The starting design is a nanobody modelled with all three CDRs against tumor protein p53 inducible protein 3.

Target sequence: VSSAGPHRGLQLLLLLFIPLAQISEVCKVQSGQTVLIHAGASGVGSAAIQLTRLAKAIPIVTAGTQEKLQLAAKLGAVAGFNYKEEDFSERVLEFTNGSGVDIILDCIGGSYWEKNLNCLSTDGQWIVYGLLGGGEVHGDLLTRLRSKRGSLLTSLLRSREKEYKEKLVKAFTERMLPYFSQDRSPHVQPVIDSVYPLHRIVEAHRTMEENKNLGKVIIEMPPSS

Starting nanobody: QVQLVESVGGLVQPGDSLRLSCAASGPYSSGLPMAWFRQVPGKEREFVSHIDFLGITKYADSVEGRFTISRDSAKRTVYLQMNTLAPEDTAAYYCAALVVAGDGYESLEDVSSWGQGTLVTVSS

Co-folded model of the target and the binder:
């Protein structure tokens, strides 16, 4: 439960990125690694692109529209594929000359399991932080994952203790808050999925609840460039 | 890891045109985000032009309308066509790979792969 106040709006925005902060504690992105980010224009996805670039790693994205791919490119993605028009796993393999990606940041889950394994590199890490595509897997996931010496890691924040969440938010805030300053370059620009004027707050709340994800708070941010 | 080889620059007269090329090799296929920067001795490298993975281009104000960046994906090569050259365009030109060309906040430290540079001299 959160309260709505001006200074609490910034804290709630940072809480919307908690899955990413938890992922960064579990998965240390190294310079030069290739990171596949599903839903690259989402709130988490757009932040992940920028954080990947700050780590000197290589972000590749999937998205459902050309406009979302354009946003991802502007934020620093080096390749991107429209999953509605092509098989992203084949395109990722083509882009990486057969090697695959070192890390997959996956908010989709079950419906993507085969494609994710097809394009995961040897010793790669597959991080599931959401299940928009369901949680069921049928088939030889274990055989394929083992053959790549891969890791499958999960993240579920709402089952964690309050102290863990507070430590995570504090650490993430300390690392990332300077990058939201306009006086610092490079800086991270949060991407707002929807912007609602105050008089439509009920509609904004319903939109967030229908997604069943993070973020029950809509915060108006500086314009993205 | 991405290796970049620029074409030879040159000495030209004001008003002339010159085309630079940059061939890329390495672990990634064609379509990489690529940029051109230039450097006058004693100054920092400055942004000239960028092409992203979608083929969308961006230019510095000082060259827009005169320079054109393009890509030949089959040859893994990016070009900079420089028209209506002026003495102030005299610089060492560098291609760069995997570059984000944001409005005014692109950091040179974010560039992980540089070419060796090629000199373009526009004599007055």
């Amino acid at each position: 439960v959160s309260s709505a106040g001006p200074h609490r709006g910034l804290q709630l925005l940072l809480l919307l990125f908690i899955p990413l902060a938890q992922i960064s504690e579990v998965c240390k992105v190294q310079s030069g690694q290739t990171v596949l980010i599903h839903a690259g224009a989402s709130g988490v996805g757009s932040a992940a692109i920028q954080l990947t670039r700050l780590a000197k790693a290589i972000p590749i994205v999937t998205a459902g529209t050309q406009e979302k791919l354009q946003l991802a490119a502007k934020l620093g993605a080096v390749a991107g594929f429209n999953y509605k028009e092509e098989d992203f796993s084949e395109r990722v393999l083509e882009f990486t000359n057969g090697s695959g990606v070192d890390i997959i940041l996956d908010c989709i889950g079950g419906s993507y399991w085969e494609k994710n394994l097809n394009c995961l590199s040897t010793d790669g890490q597959w991080i599931v932080y959401g299940l928009l595509g369901g949680g069921e897997v049928h088939g030889d996931l274990l055989t394929r994952l083992r053959s790549k010496r891969g890791s499958l890691l999960t993240s579920l924040l709402r089952s964690r203790e309050k102290e863990y969440k507070e430590k995570l938010v504090k650490a993430f805030t300390e690392r990332m808050l300077p990058y939201f300053s306009q006086d610092r370059s490079p800086h991270v620009q949060p991407v707002i999925d929807s912007v609602y004027p105050l008089h439509r707050i009920v509609e904004a709340h319903r939109t967030m609840e229908e997604n069943k994800n993070l973020g029950k708070v809509i915060i108006e941010m500086p314009p993205s460039s | 890891q991405v290796q970049l080889v620029e074409s030879v620059g040159g000495l030209v007269q004001p008003g002339d045109s010159l085309r630079l090329s940059c061939a890329a090799s390495g672990p990634y296929s064609s379509g990489l985000p690529m940029a051109w920067f230039r450097q006058v001795p004693g100054k920092e490298r400055e942004f000239v032009s960028h092409i992203d993975f979608l083929g969308i281009t961006k230019y510095a104000d000082s060259v827009e309308g005169r320079f054109t960046i393009s890509r030949d994906s089959a040859k893994r090569t990016v070009y900079l066509q420089m028209n209506t050259l002026a003495p102030e365009d005299t610089a060492a030109y560098y291609c760069a790979a995997l570059v984000v060309a944001g409005d005014g906040y692109e950091s040179l430290e974010d560039v992980s792969s540089w070419g060796q540079g090629t000199l373009v001299t526009v004599s007055s």

All structures and binding effects here are computed rather than measured. Numbering runs sequentially along each chain, without an antibody scheme.

In CDR1, Tyr28, Ser29 and Leu32 gather around target Phe95. In CDR2, Phe53 covers target Ala73 and Ala77 through Gly80, while Leu54 and Ile56 lean on the helix carrying target Gln70. CDR3 makes backbone hydrogen bonds to target Arg53 and Lys56. Each design is compared with the best so far, which I call the template.

The first design makes L54T, replacing a leucine that rests on target Leu69 and Gln70. The predicted verdict is an impaired binder. Threonine reaches both residues, but probably covers them less well with its shorter, more polar side chain.

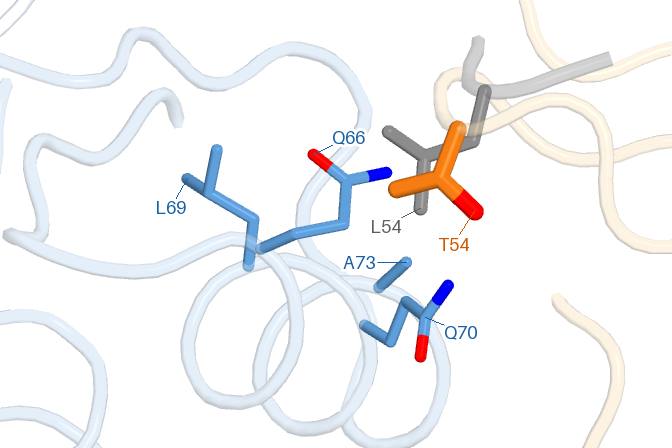
L54T beside target Leu69 and Gln70, with the old side chain gray, the new one orange and target residues blue. Throughout, dashed lines are the polar contacts of just the one model drawn; only those that persist from model to model count as bonds in the text.

Next come Y28L, L32E and D52V together. Tyr28 touches target Ile58 and Phe95, Leu32 shares Phe95, and Asp52 meets target Ala73. The variant is predicted to be far less able to bind. No reliable pose emerges. A charge beside Phe95 could be responsible, but the three effects cannot be separated.

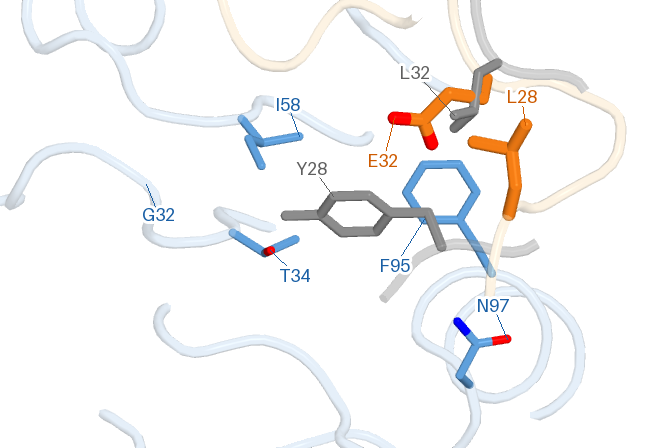
Y28L and L32E near target Ile58, Phe95 and Asn97.

V99L enlarges a CDR3 valine that only grazes target Arg53. With this substitution alone, the binder is expected to fall far short of the template. It cannot be placed with confidence, and the valine's slight contact does not explain why.

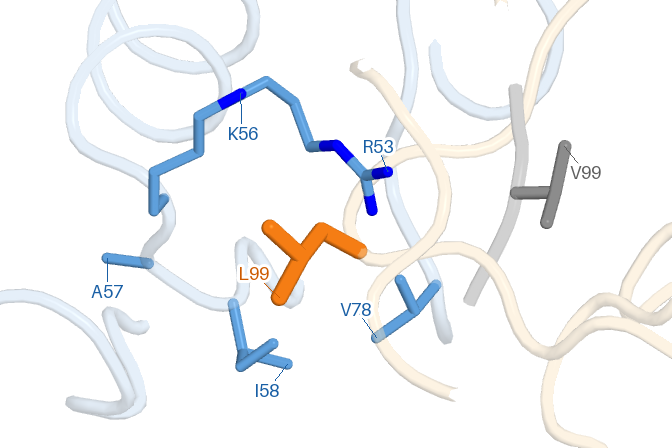
V99L laid onto the earlier pose, near target Arg53, Ile58 and Val78.

Y28E puts glutamate where the binder's tyrosine lies against target Ile58 and Phe95. The computed verdict is a severely impaired binder. There is no dependable pose to inspect, but trading an aromatic ring for a charge probably suits this hydrophobic patch poorly.

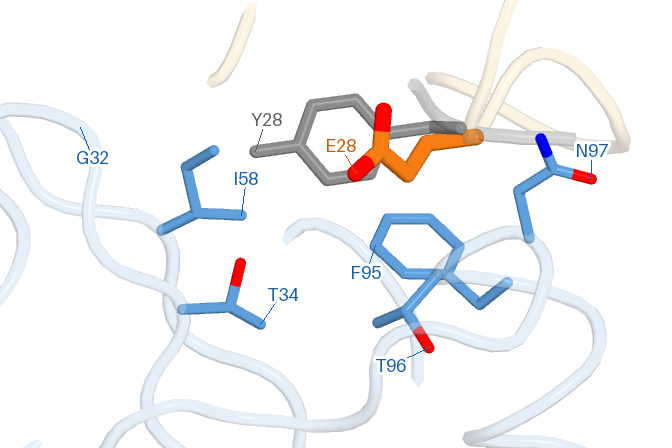
Y28E near target Thr34, Ile58 and Phe95.

V100N changes the CDR3 valine sitting on target Gly76. The binder is predicted to remain about as able to bind, and the template stays. Asparagine keeps the Gly76 contact, suggesting that this spot does not require a hydrophobic side chain.

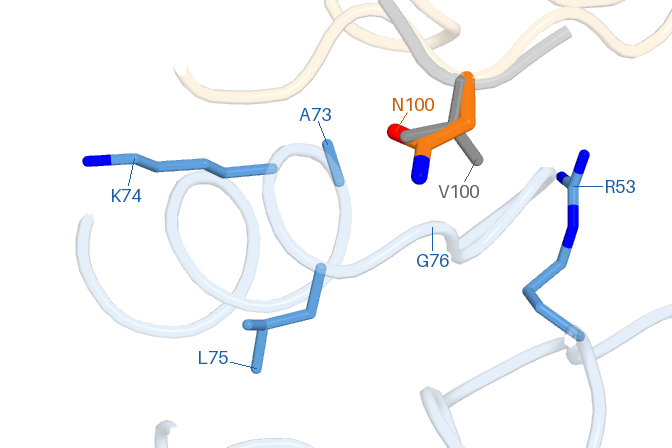
V100N near target Arg53, Lys74 and Gly76.

Another design combines V99R, V100P and D110Y. Val99 skims target Arg53, Val100 contacts target Gly76, and Asp110 brushes target Arg53, Lys56 and Pro186. With all three included, the binder is expected to trail the template badly. No convincing pose forms. Proline may distort the loop, or the new arginine may be repelled by the target's nearby positive charges.

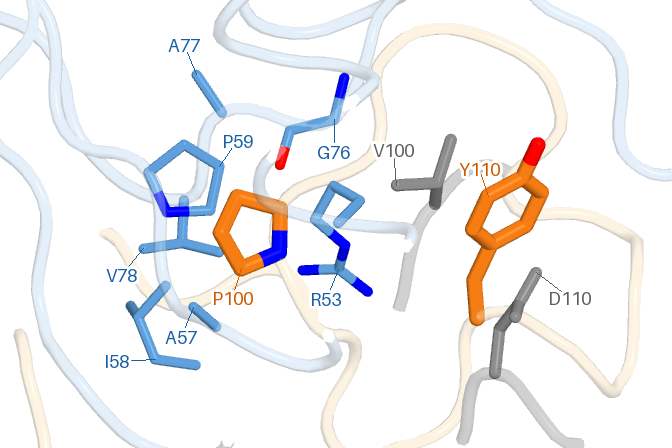
V100P and D110Y laid onto the earlier pose, near target Arg53, Pro59 and Gly76.

F53Y, I56N and D103E alter the ring on target Ala73 and Ala77 through Gly80, the isoleucine on target Gln70, and an aspartate that scarcely reaches target Ser225. The prediction is a much poorer binder. Its placement is uncertain. An added hydroxyl might fit badly where the ring sits, though that change is not isolated.

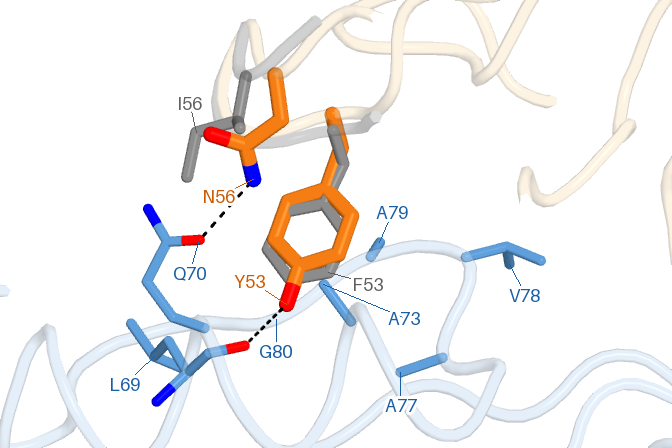
F53Y and I56N near target Gln70, Ala73 and Val78.

Y105M replaces a CDR3 tyrosine with no steady hold on the target. The modelled variant is far less able to bind. Methionine makes no steady contact either, but binder Asp52 leaves target Ala73, and binder Leu98 loses its backbone hydrogen bond to target Arg53. The tyrosine may support the loop's shape.

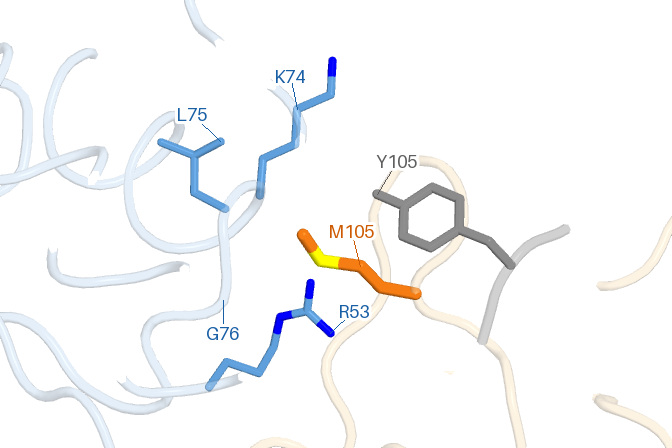
Y105M near target Arg53 and Lys74, with the old binder laid onto the new pose.

V99L, V100T and D110Y come as a set. Val100 rests on target Gly76, while Val99 and Asp110 make only glancing contacts around target Arg53. With this set included, the binder is predicted to outbind the template, so all three substitutions carry forward.

Leu99 now meets target Val78, Thr100 lies against target Arg53 and Pro59, and Tyr110 also contacts Arg53. The backbones of binder Thr100 and Ala101 hydrogen-bond to Arg53, and binder Asp103 pairs backbone to backbone with target Lys74. In exchange, binder Leu98 gives up its contacts and Asp52 eases off target Ala73. CDR3 seems to settle into a new arrangement. Since V99L alone fares badly, its effect apparently depends on its partners, and no single substitution can take the credit.

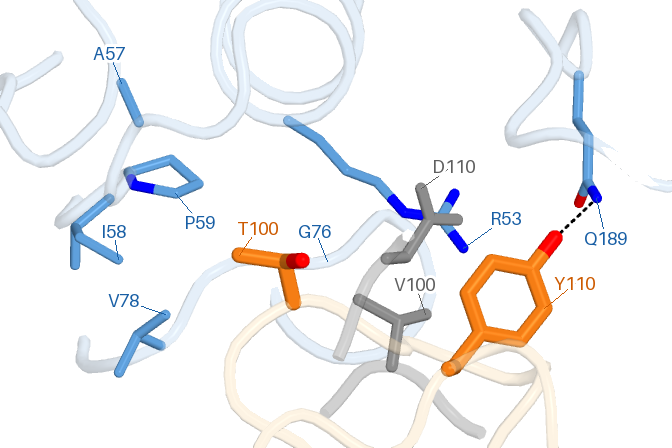
V100T and D110Y near target Arg53, Pro59 and Val78.

On this template, I56L, L99D and T100P change the residues touching target Gln70, Val78 and Arg53, respectively. The predicted verdict is a greatly weakened binder. No trustworthy pose appears. Aspartate probably suits Val78 poorly, and proline could disturb the backbone that holds Arg53.

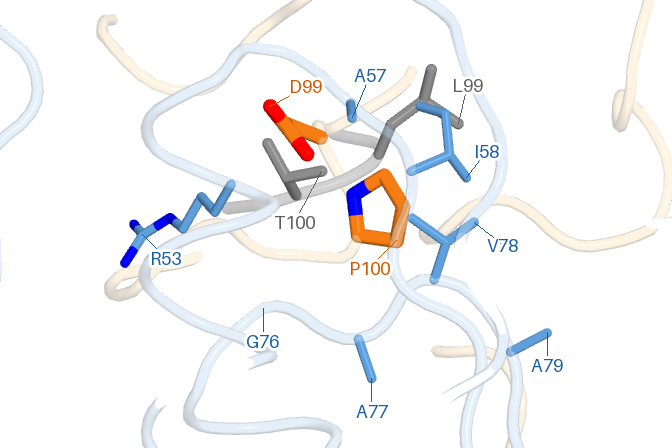
T100P and L99D laid onto the earlier pose, near target Arg53, Ile58 and Val78.

D52N neutralizes a CDR2 aspartate that now only brushes target Ala73. This is predicted to leave the binder far less able to bind. Asparagine touches Ala73 just as lightly. Despite gains elsewhere, including a salt bridge from binder Glu109 to target Lys56, Thr100 and Ala101 lose their hydrogen bonds to target Arg53. Asp52 may help position CDR3 indirectly.

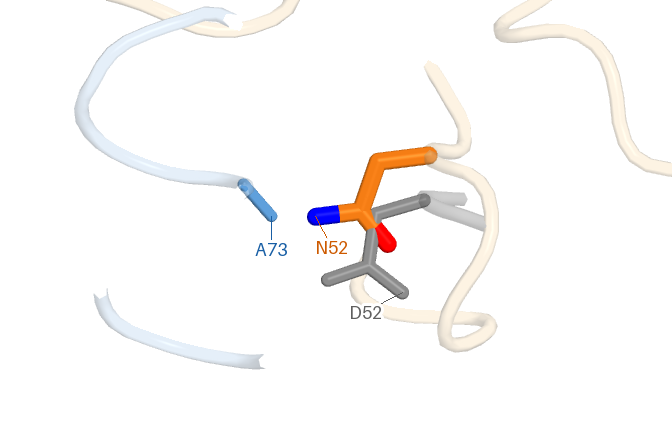
D52N beside target Ala73.

T100E replaces the threonine that contacts target Pro59 and bonds to target Arg53 through its backbone. With glutamate there, the binder is expected to underperform the template by a wide margin. It finds no reliable pose. An acid near arginine sounds attractive, but this position may only accommodate compact, neutral residues.

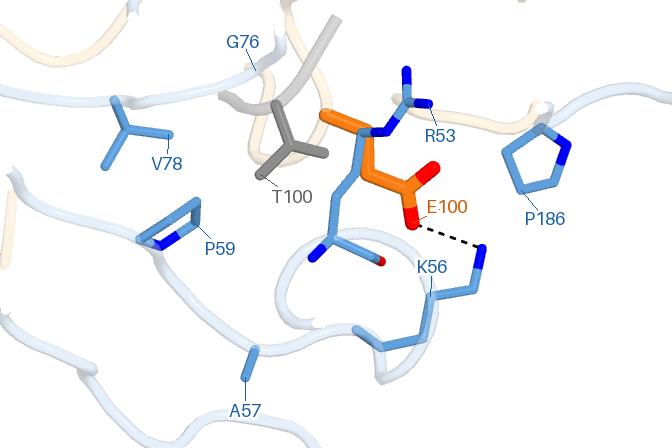
T100E near target Arg53, Lys56 and Pro59.

Y28T, F53R and I56T replace the tyrosine on target Ile58 and Phe95, the phenylalanine on the patch around target Val78, and the isoleucine on target Gln70. The computed verdict is a far weaker binder. No pose is credible, plausibly because two aromatic anchors disappear at once.

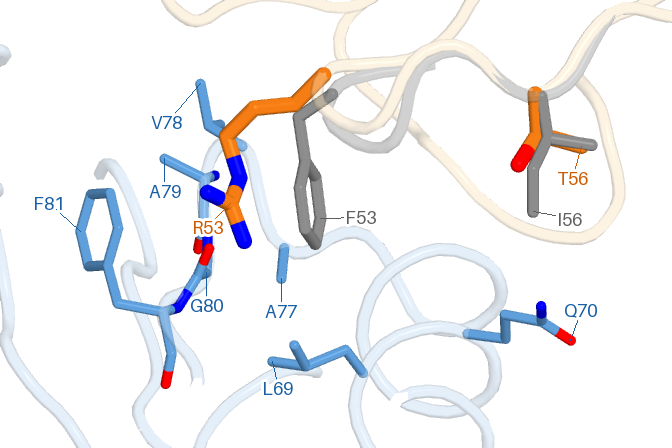
F53R and I56T laid onto the earlier pose, near target Gln70, Val78 and Gly80.

D52L puts a hydrophobic residue in place of the aspartate grazing target Ala73. The variant is predicted to be much less able to bind. Leucine does settle against Ala73, but the pose shifts. Binder Tyr105 picks up target Arg53 while Thr100 loses its hydrogen bond there, and Leu32 and Leu99 leave target Phe95 and Val78. The local gain seems to cost the wider fit.

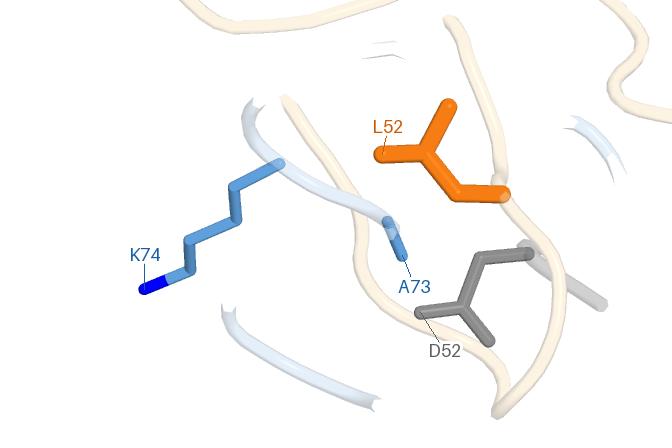
D52L beside target Ala73 and Lys74.

L98N changes a CDR3 leucine that has no lasting target contact in this template. With it included, the binder is expected to outbind the template, and the substitution is kept. Asparagine has no lasting contact either, so the contacts do not explain the gain. An effect on loop conformation is possible.

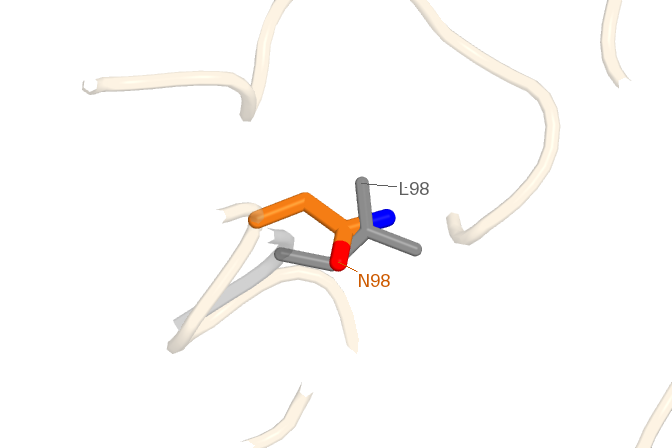
L98N, with no target residue close enough to be drawn.

L54S shortens the leucine lying on target Leu69 and Gln70. The predicted verdict is a heavily impaired binder. Serine keeps only Gln70, and CDR1 loses its backbone hydrogen bonds to target Phe95 and Asn97. As with threonine, a small polar residue probably covers this helix inadequately.

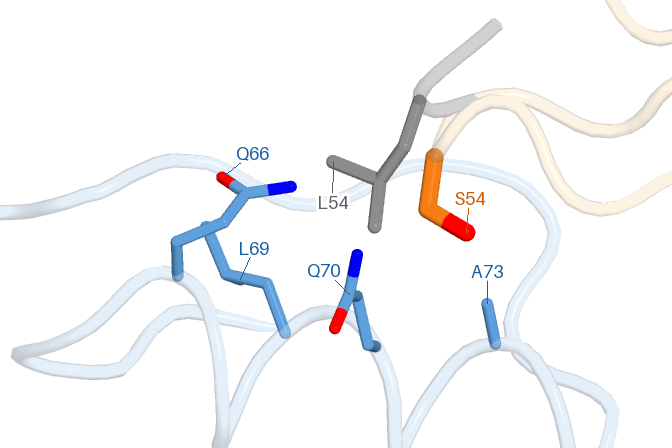
L54S near target Gln66, Leu69 and Gln70.

L54Y, E109I and Y110H change that same leucine, the glutamate on target Ser185, and the tyrosine on target Arg53 and Pro186. Together they are predicted to leave the binder far less able to bind. Tyr54 and Ile109 keep their predecessors' partners, but His110 retains only Pro186. Binder Phe53 trades target Ala73, Ala77 and Val78 for Phe81 and Phe95. Crowding by Tyr54 and reduced cover of Arg53 are both plausible causes.

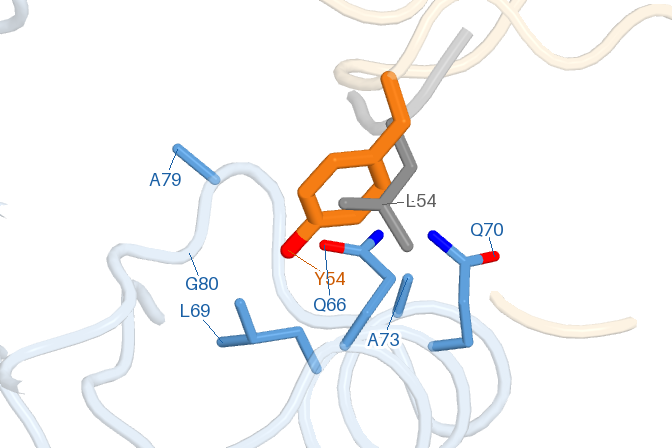
L54Y near target Leu69, Gln70 and Ala73.

The best design overall carries L98N, V99L, V100T and D110Y. It is predicted to bind far better than the start, with a confidently modelled interface.

Final nanobody: QVQLVESVGGLVQPGDSLRLSCAASGPYSSGLPMAWFRQVPGKEREFVSHIDFLGITKYADSVEGRFTISRDSAKRTVYLQMNTLAPEDTAAYYCAANLTAGDGYESLEYVSSWGQGTLVTVSS

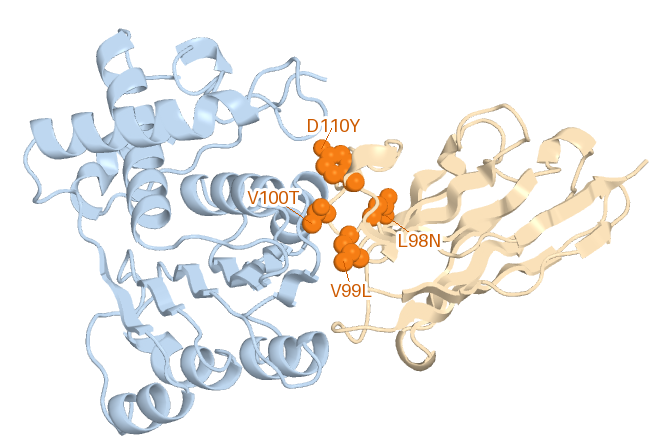
The whole final complex, with the target pale blue, the binder pale orange and side chains that differ from the start as orange spheres.

Against this target, the predictions favor aromatic and aliphatic anchors in the first two CDRs: Tyr28 and Leu32 on target Phe95, Phe53 on the patch around target Ala73 and Val78, and Leu54 with Ile56 along the helix bearing target Gln70. They also favor backbone hydrogen bonds from CDR1 to target Phe95 and Asn97, and from CDR3 to target Arg53 and Lys74. The preferred CDR3 combines a hydrophobic Leu99, a compact, neutral Thr100 and an aromatic Tyr110, with a polar Asn98 away from the contact surface.

The predictions argue against charges on the hydrophobic patches, small polar residues at binder position 54, and glutamate or probably proline at position 100. They also favor keeping binder Asp52 and Tyr105, which hardly touch the target yet are costly to replace.